# Substitutions in a nanobody against a CsbD family protein

The target is a CsbD family protein from Betaproteobacteria, possibly a single domain of it.

Target sequence: MNWDIVEGNWEQFKGKVKGQWRSLTEEHLVVIAGKRVELAGIIQETYGTTREEAEAQIRRFEDRNKDYRP

Starting nanobody sequence: QVQLQESGGGLVQAGGSLRLSCAASGRTFSLLIMGWFRQAPGKEREFVTAIYLNEPITNYADSVKGRFTISRDNAKNTAYLQMNSLKPEDTAVYYCAGYERGNYGAKSLFPYWGQGTQVTVSS

A model of the two together, with the target as the first chain:
């Protein structure tokens, strides 16, 4: 999965992120804006996980979306 | 260490337009996003729109898409909200908010807030 492509298409892609992490608010999605590092930090804080678990969730999400094209 | 000041609120007839401004001062080099939220009486504060200051990225709540436009003037550290085709449902106190990197642990991701400006849309 290419995060530069996600960043450039965030308005279309953000629904997939909200579908995976249902506790995320619009405020969270604005801050994430297709940036992997922001997503990791926000998962960690919102779900109370370790950084390692947040990264693992993101890796599984990346694998499920490996064929994403706009 | 960022201060935000809104201006441009007021009373307007339905179908009319207003332009809000939010001027940032202080350590503004750390700001990445400026945004607008609103709160009507008896309702929770809701997101309206936001703009990245160093990238061409904007976001709009569905309720305002096509009617509101956010813009910025980085030389003045100011964000603008152009509100067109206003409806009575847009009546609220409008707050400017500012985000800087890494603020994930606060109750709000946006640590900086203005005092708010009242927008009243009469029918």
């Amino acid at each position: 999965m290419n995060w530069d492509i996600v960043e450039g298409n965030w308005e279309q892609f953000k629904g997939k992120v909200k579908g995976q992490w249902r506790s995320l608010t619009e405020e969270h999605l604005v801050v994430i804006a297709g940036k992997r590092v922001e997503l990791a930090g926000i998962i960690q804080e919102t779900y109370g996980t370790t950084r390692e678990e947040a990264e693992a969730q993101i890796r599984r999400f990346e694998d499920r979306n490996k064929d994403y094209r706009p | 260490q960022v201060q935000l000041q809104e201006s441009g609120g007021g009373l307007v007839q339905a179908g009319g337009s207003l332009r809000l401004s939010c001027a940032a001062s202080g350590r503004t080099f750390s700001l990445l996003i400026m945004g607008w939220f609103r709160q009507a009486p008896g309702k929770e504060r809701e997101f309206v729109t936001a703009i990245y200051l160093n990238e061409p990225i904007t976001n709009y709540a569905d309720s305002v898409k096509g009617r509101f436009t956010i813009s910025r003037d980085n030389a003045k550290n100011t964000a603008y909200l152009q509100m067109n085709s206003l409806k009575p449902e847009d009546t609220a106190v409008y707050y400017c908010a500012g985000y800087e990197r890494g603020n994930y642990g606060a109750k709000s991701l946006f640590p900086y807030w203005g005092q708010g400006t009242q927008v009243t849309v009469s029918s």

The site is mostly helical. It combines the target's nonpolar Val30, Val31, Val37, Gly41 and Ile42 with His28 and the acidic Glu7, Glu11, Glu27, Glu38 and Glu45, while Ala33 and Lys35 lie in a loop. Numbering is sequential along each chain rather than by an antibody scheme.

All structures and outcomes here are predictions from modeled complexes, not measurements. Each candidate changes the working design, the best nanobody so far, in one of its binding loops (CDR1, CDR2 or CDR3).

## Candidate 1: Phe29Glu

The binder's Phe29, in CDR1, has no steady contact with the target. What does glutamate do in its place?

Result: The substitution is predicted to stabilize the complex greatly and enters the working design. Glu29 makes no steady contact either, but the binder's Tyr99 now packs against target Glu38, and its Arg101 against Val37 and Glu38. Binder Phe110 loses a backbone hydrogen bond to target Glu27. The benefit may be indirect, through the way the loops settle.

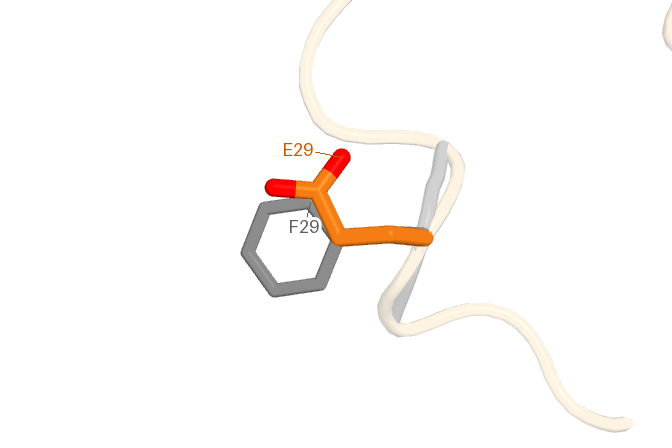
Phe29Glu, with the old binder laid onto the new pose, the old side chain gray and the new one orange; target residues, blue in close-ups, are too distant to appear. Only one of the repeated predictions is pictured each time, with dashes for its possible hydrogen bonds; only those that persist from model to model count as bonds in the text.

## Candidate 2: Glu55Ile

Glu55 in CDR2 forms a salt bridge with target Lys35 but sits near the like-charged Glu7. How does uncharged isoleucine compare?

Result: Computed binding goes down sharply. Ile55 only grazes those two residues, suggesting that the salt bridge is worth more than any relief from repulsion.

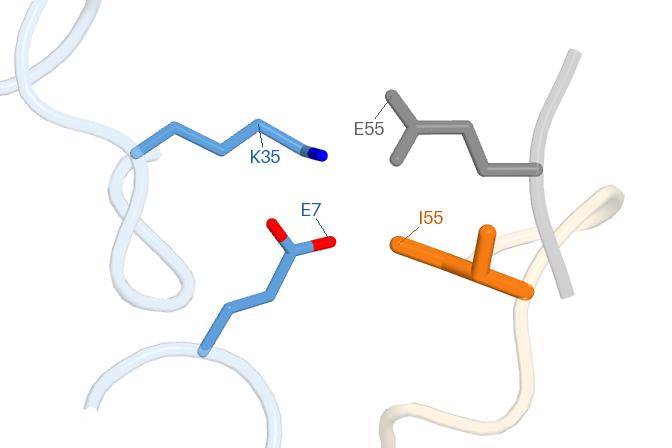
Glu55Ile with target Glu7 and Lys35.

## Candidate 3: Tyr99Lys

Tyr99 in CDR3 rests against target Val31 and Glu38 and hydrogen-bonds to the latter. What happens with a positively charged lysine here?

Result: The change is computed to be strongly unfavorable. Lys99 keeps the Val31 contact but forms no salt bridge with Glu38, and binder Arg101 loses its own salt bridge to that residue. Opposite charge alone apparently cannot replace the fit of tyrosine.

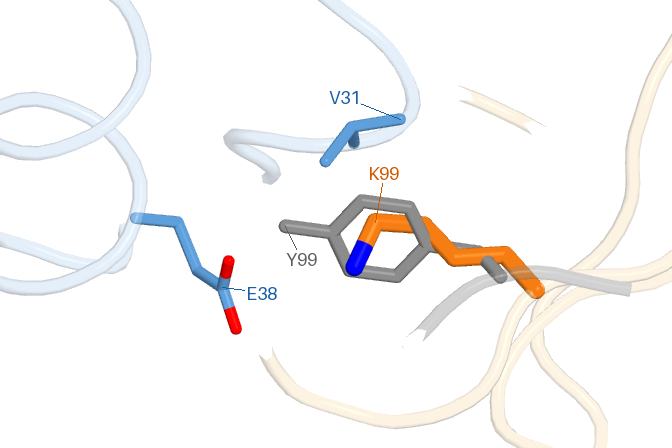
Tyr99Lys with target Val31 and Glu38.

## Candidate 4: Tyr99Phe

Phenylalanine keeps the ring of binder Tyr99, which lies against target Val31 and Glu38, but lacks the hydroxyl. What follows from this swap?

Result: It is predicted to destabilize the complex, though less than lysine. Phe99 still meets Val31 but loses both the hydrogen bond and the packing with Glu38. The hydroxyl probably secures the ring beside that carboxylate.

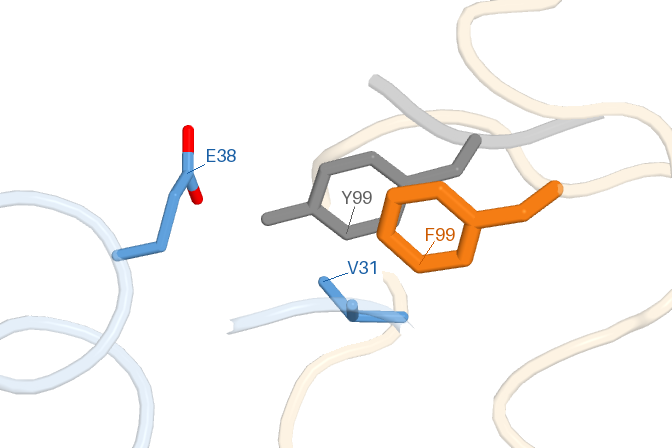
Tyr99Phe with target Val31 and Glu38.

## Candidate 5: Leu109Thr

Leu109 in CDR3 nestles among target Glu27, His28, Val31 and Ile42, with a backbone hydrogen bond to Glu27. How does the smaller, more polar threonine fare?

Result: Computed binding falls steeply. Thr109 retains the backbone bond but packs only against His28, and the pose shifts, separating binder Tyr99 from target Glu38. Leucine's nonpolar reach toward Val31 and Ile42 likely anchors the loop.

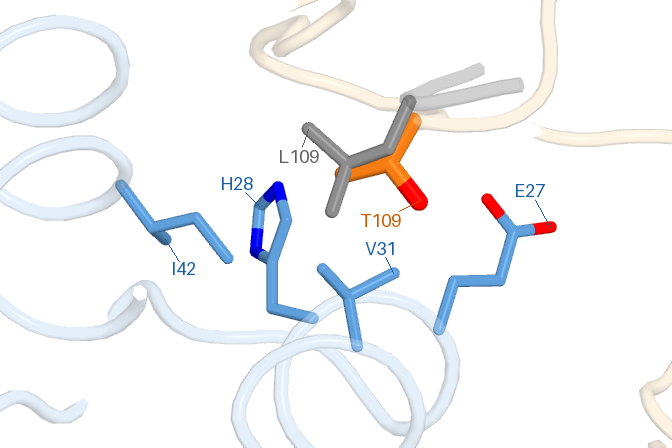
Leu109Thr with target Glu27, His28, Val31 and Ile42.

## Candidate 6: Tyr52Ser

Tyr52 in CDR2 lies against target Ala33 and Lys35 and hydrogen-bonds to the backbone of Val31. What does serine, a hydroxyl without a ring, do here?

Result: It is predicted to destabilize the complex severely. Ser52 has no lasting target contact, presumably because it is too short. New packing by binder Ile33 and Ala50 against target Val30 does not compensate.

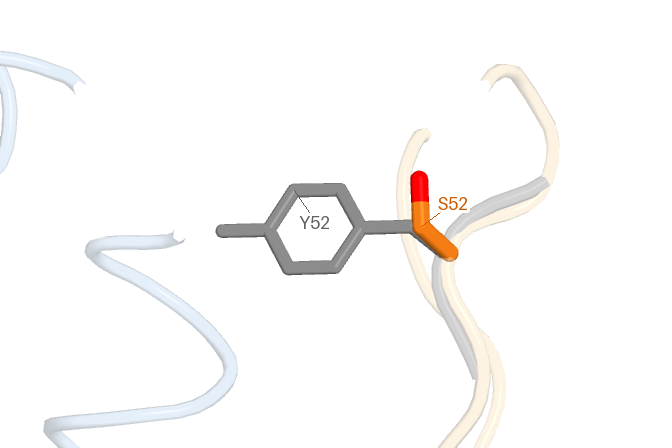
Tyr52Ser, with the old binder laid onto the new pose and no target residue near enough to draw.

## Candidate 7: Ser108Arg

Ser108 in CDR3 hydrogen-bonds to target Glu27. What is the effect of arginine beside this acid?

Result: The substitution is computed to be unfavorable. Arg108 finds no steady partner, and binder Arg101 loses its packing against target Val37 and Glu38. The position seems to suit a short hydrogen-bond donor better than a long, charged one.

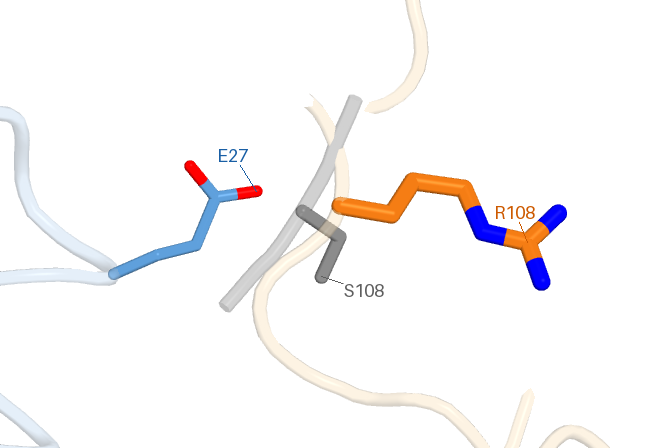
Ser108Arg with target Glu27.

## Candidate 8: Leu32Pro

Leu32 in CDR1 only brushes target Glu38. What happens when it becomes proline?

Result: Computed binding drops markedly. Pro32 has no steady target contact, and packing is lost between binder Tyr99 and target Glu38, and between binder Arg101 and target Val37. Leucine may help support CDR3 in its binding position.

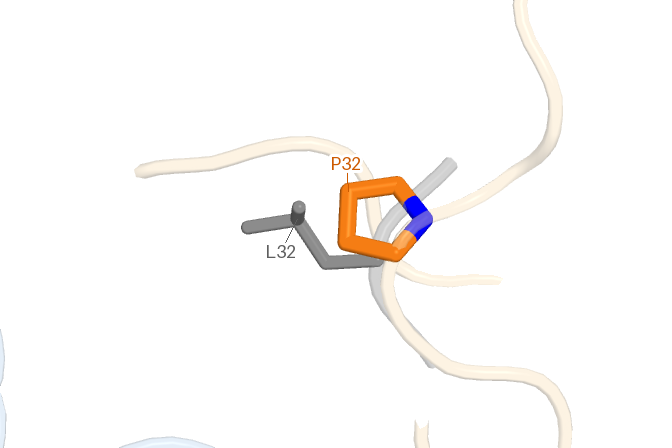
Leu32Pro, with the old binder laid onto the new pose and no target residue near enough to draw.

## Candidate 9: Tyr52Phe

Binder Tyr52 contacts target Ala33 and Lys35 and bonds to the Val31 backbone. What comes of keeping its ring and removing its hydroxyl?

Result: The change is computed to be favorable, and the working design becomes Phe29Glu + Tyr52Phe. Phe52 packs against Ala33 alone, while binder Tyr104 gains contact with target Ile42. Taken with the serine variant, this suggests that the ring is what matters. Shedding a hydroxyl that is costly to strip of water may outweigh the lost hydrogen bond.

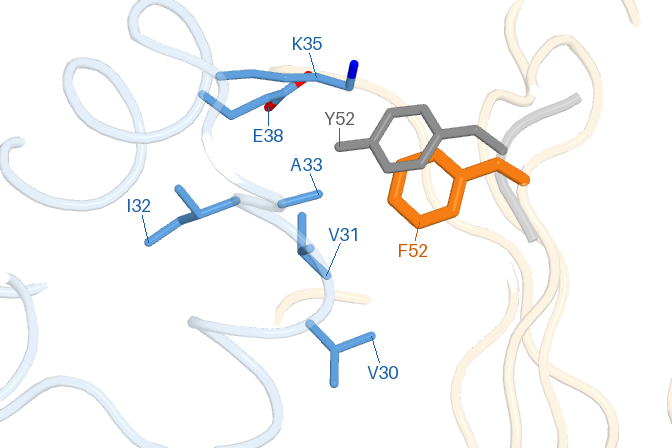
Tyr52Phe with target Val30, Val31, Ile32, Ala33, Lys35 and Glu38.

## Candidate 10: Lys107Gly

Lys107 in CDR3 makes no persistent target contact. How does glycine compare?

Result: A large destabilization of the complex is predicted. Gly107 also lacks a target partner, and binder Tyr99 and Arg101 lose packing with target Glu38 and Val37, respectively. Glycine's flexibility may loosen the loop that carries them.

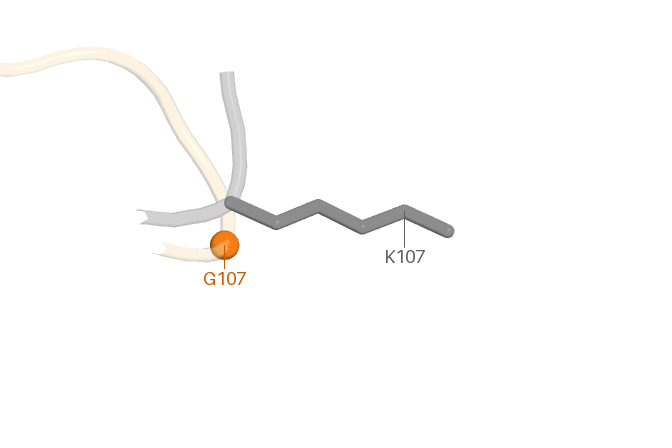
Lys107Gly, with no target residue near enough to draw.

## Candidate 11: Phe110Arg

Phe110 in CDR3 presses against target Glu27 and Val31. What does trading its ring for arginine's positive charge do?

Result: The trade is computed to be highly unfavorable. No reliable binding pose emerges, so new contacts cannot be assigned. A charged group is plausibly a poor cover for nonpolar Val31, even with an acid nearby.

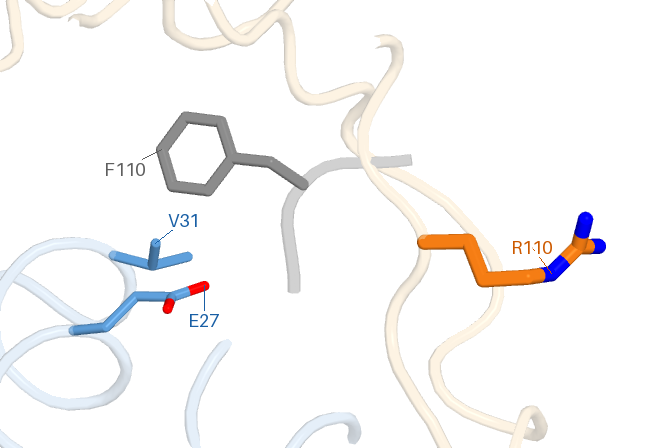
Phe110Arg laid onto the earlier design's pose, with target Glu27 and Val31.

## Candidate 12: Ser108Asp

Binder Ser108 shares a hydrogen bond with target Glu27. How does aspartate, short but negatively charged, fare there?

Result: Computed binding goes far down. Asp108 makes no steady target contact. Both replacements at this position lose serine's hydrogen bond, and repulsion from Glu27 may explain why aspartate carries the larger penalty.

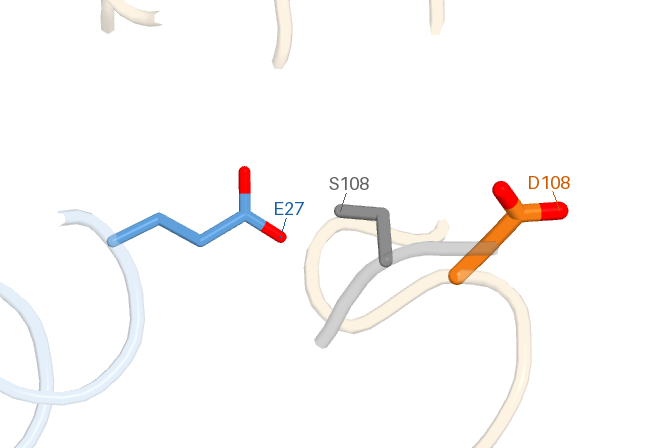
Ser108Asp with target Glu27.

## Candidate 13: Tyr104Leu

Tyr104 in CDR3 lies over target Gly41, Ile42 and Glu45. What happens with leucine on this stretch of helix?

Result: Leucine is predicted to destabilize the complex substantially. It only skims Gly41 and Glu45, and binder Tyr99 and Arg101 lose packing around target Glu38. A broad ring probably covers the shallow surface at glycine better than a shorter, branched chain.

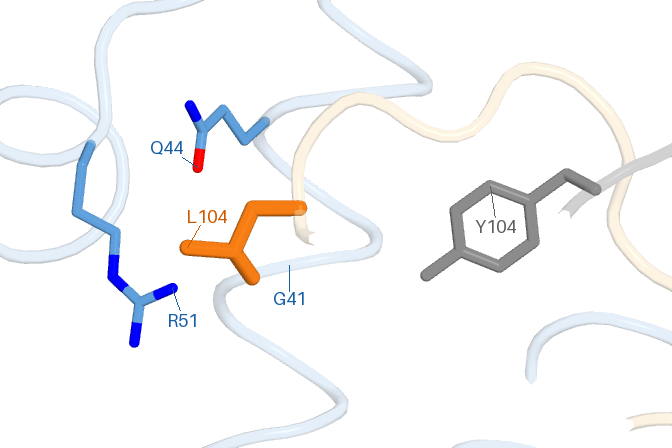
Tyr104Leu, with the old binder laid onto the new pose, beside target Gly41, Gln44 and Arg51.

## Candidate 14: Asn103Arg

Asn103 in CDR3 has no steady partner on the target. What does arginine do here?

Result: Computed binding is essentially unchanged, and the working design keeps asparagine. Arg103 gains no lasting contact, so its charge seems to add little despite the acidic site.

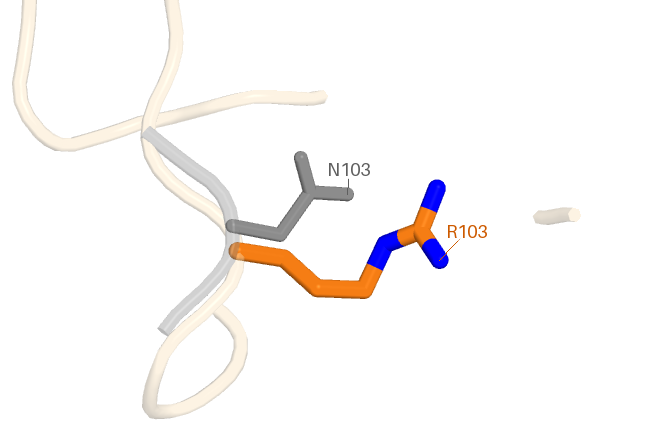
Asn103Arg, with no target residue near enough to draw.

## Candidate 15: Pro111Ser

Pro111 follows Leu109 and Phe110 in CDR3 and has no steady target contact itself. What follows from changing it to serine?

Result: The substitution is computed to be very unfavorable. Ser111 does not engage the target either, while binder Tyr99 and Arg101 lose packing around target Glu38. Proline's restricted backbone may hold the loop in shape.

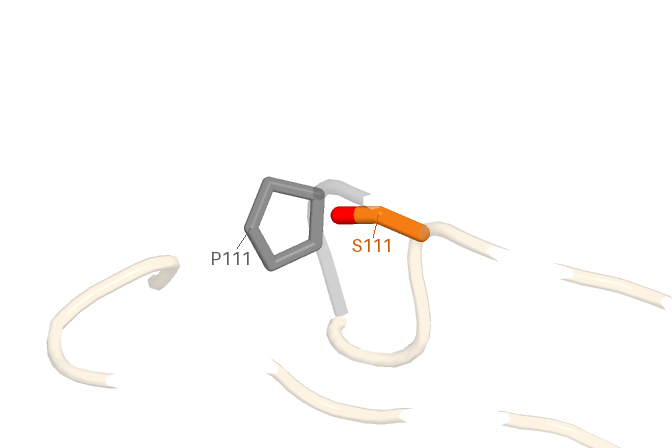
Pro111Ser, with no target residue near enough to draw.

## Candidate 16: Ile57Val

Ile57 in CDR2 lightly touches target Lys35. How does valine, one carbon smaller, compare?

Result: Computed binding goes down. Val57 loses that glancing contact, but nothing else changes at the interface, so the contacts do not fully explain the result.

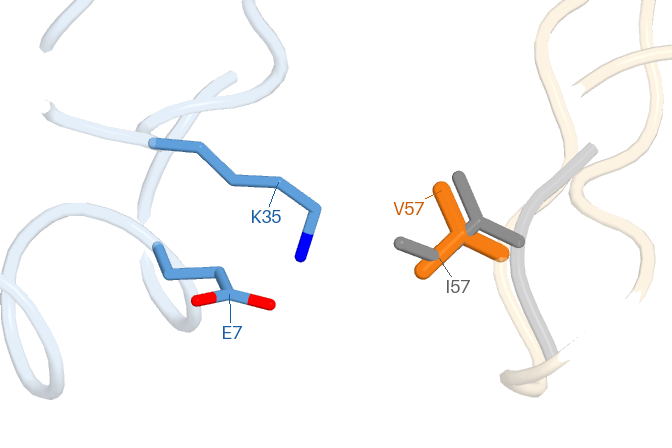
Ile57Val with target Glu7 and Lys35.

## Candidate 17: Tyr99Val

Binder Tyr99 spans target Val31 and Glu38, hydrogen-bonding to the acid. What is the effect of a compact, nonpolar valine?

Result: Valine is predicted to destabilize the complex greatly, and the modeled pose is too uncertain to read contacts from. Together with lysine and phenylalanine, it suggests that this position uses both the ring and the hydroxyl.

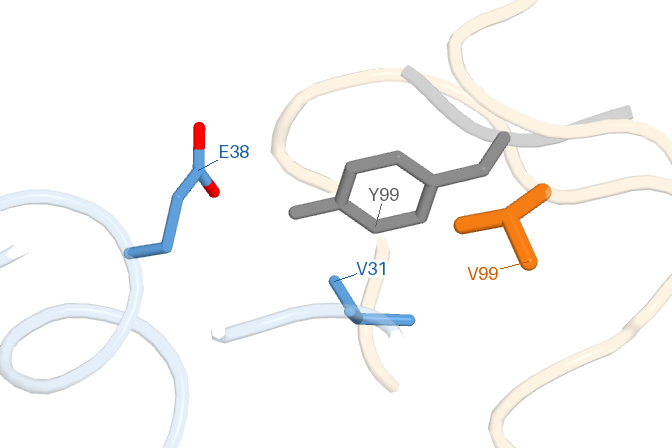
Tyr99Val with target Val31 and Glu38.

## Candidate 18: Leu32Asn

Binder Leu32 makes only marginal contact with target Glu38. How does asparagine, similar in size but polar, fare?

Result: It is computed to be strongly unfavorable. Asn32 has no steady target contact, binder Tyr99 and Arg101 lose packing, and binder Ser108 loses its hydrogen bond to target Glu27. Since proline disturbs the same packing, leucine's nonpolar bulk likely supports CDR3.

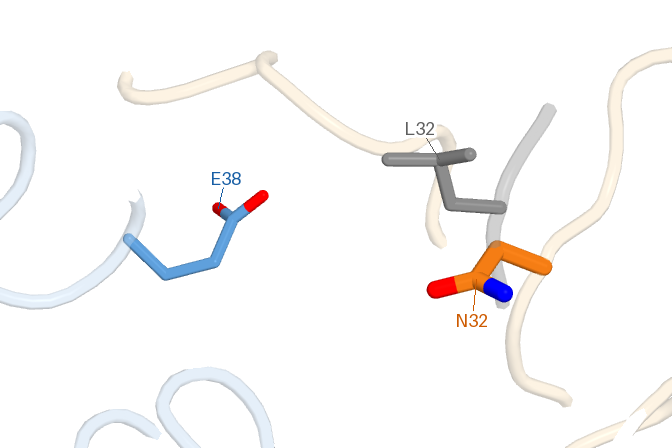
Leu32Asn with target Glu38.

## The final design: Phe29Glu + Tyr52Phe

The best design overall carries Phe29Glu + Tyr52Phe. Its computed binding is far above that of the starting nanobody, and its interface is predicted with moderate confidence.

Final sequence: QVQLQESGGGLVQAGGSLRLSCAASGRTESLLIMGWFRQAPGKEREFVTAIFLNEPITNYADSVKGRFTISRDNAKNTAYLQMNSLKPEDTAVYYCAGYERGNYGAKSLFPYWGQGTQVTVSS

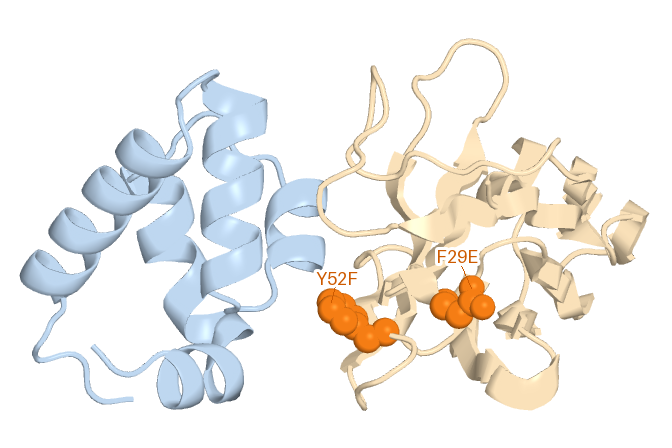
The whole final complex, with the target pale blue, the binder pale orange and the Phe29Glu + Tyr52Phe side chains as orange spheres.

## What this target wants from a binder

The predictions favor an interface carried mainly by CDR3. The binder's large nonpolar Leu109 and Phe110 cover the area around target Val31, and its aromatic Tyr104 covers target Gly41 and Ile42. The target's acids are best met by well-placed partners: binder Tyr99 and Arg101 for Glu38, and the small Ser108 for Glu27.

In CDR2, the predictions favor phenylalanine at 52 against target Ala33, glutamate at 55 opposite target Lys35, and isoleucine over valine at 57. They also prefer binder Glu29, Leu32, Lys107 and Pro111, which have little or no target contact and may shape the loops.

They weigh against shrinking the nonpolar anchors, placing an acid beside target Glu27, and replacing a fitted contact with lysine or arginine merely because the site is acidic.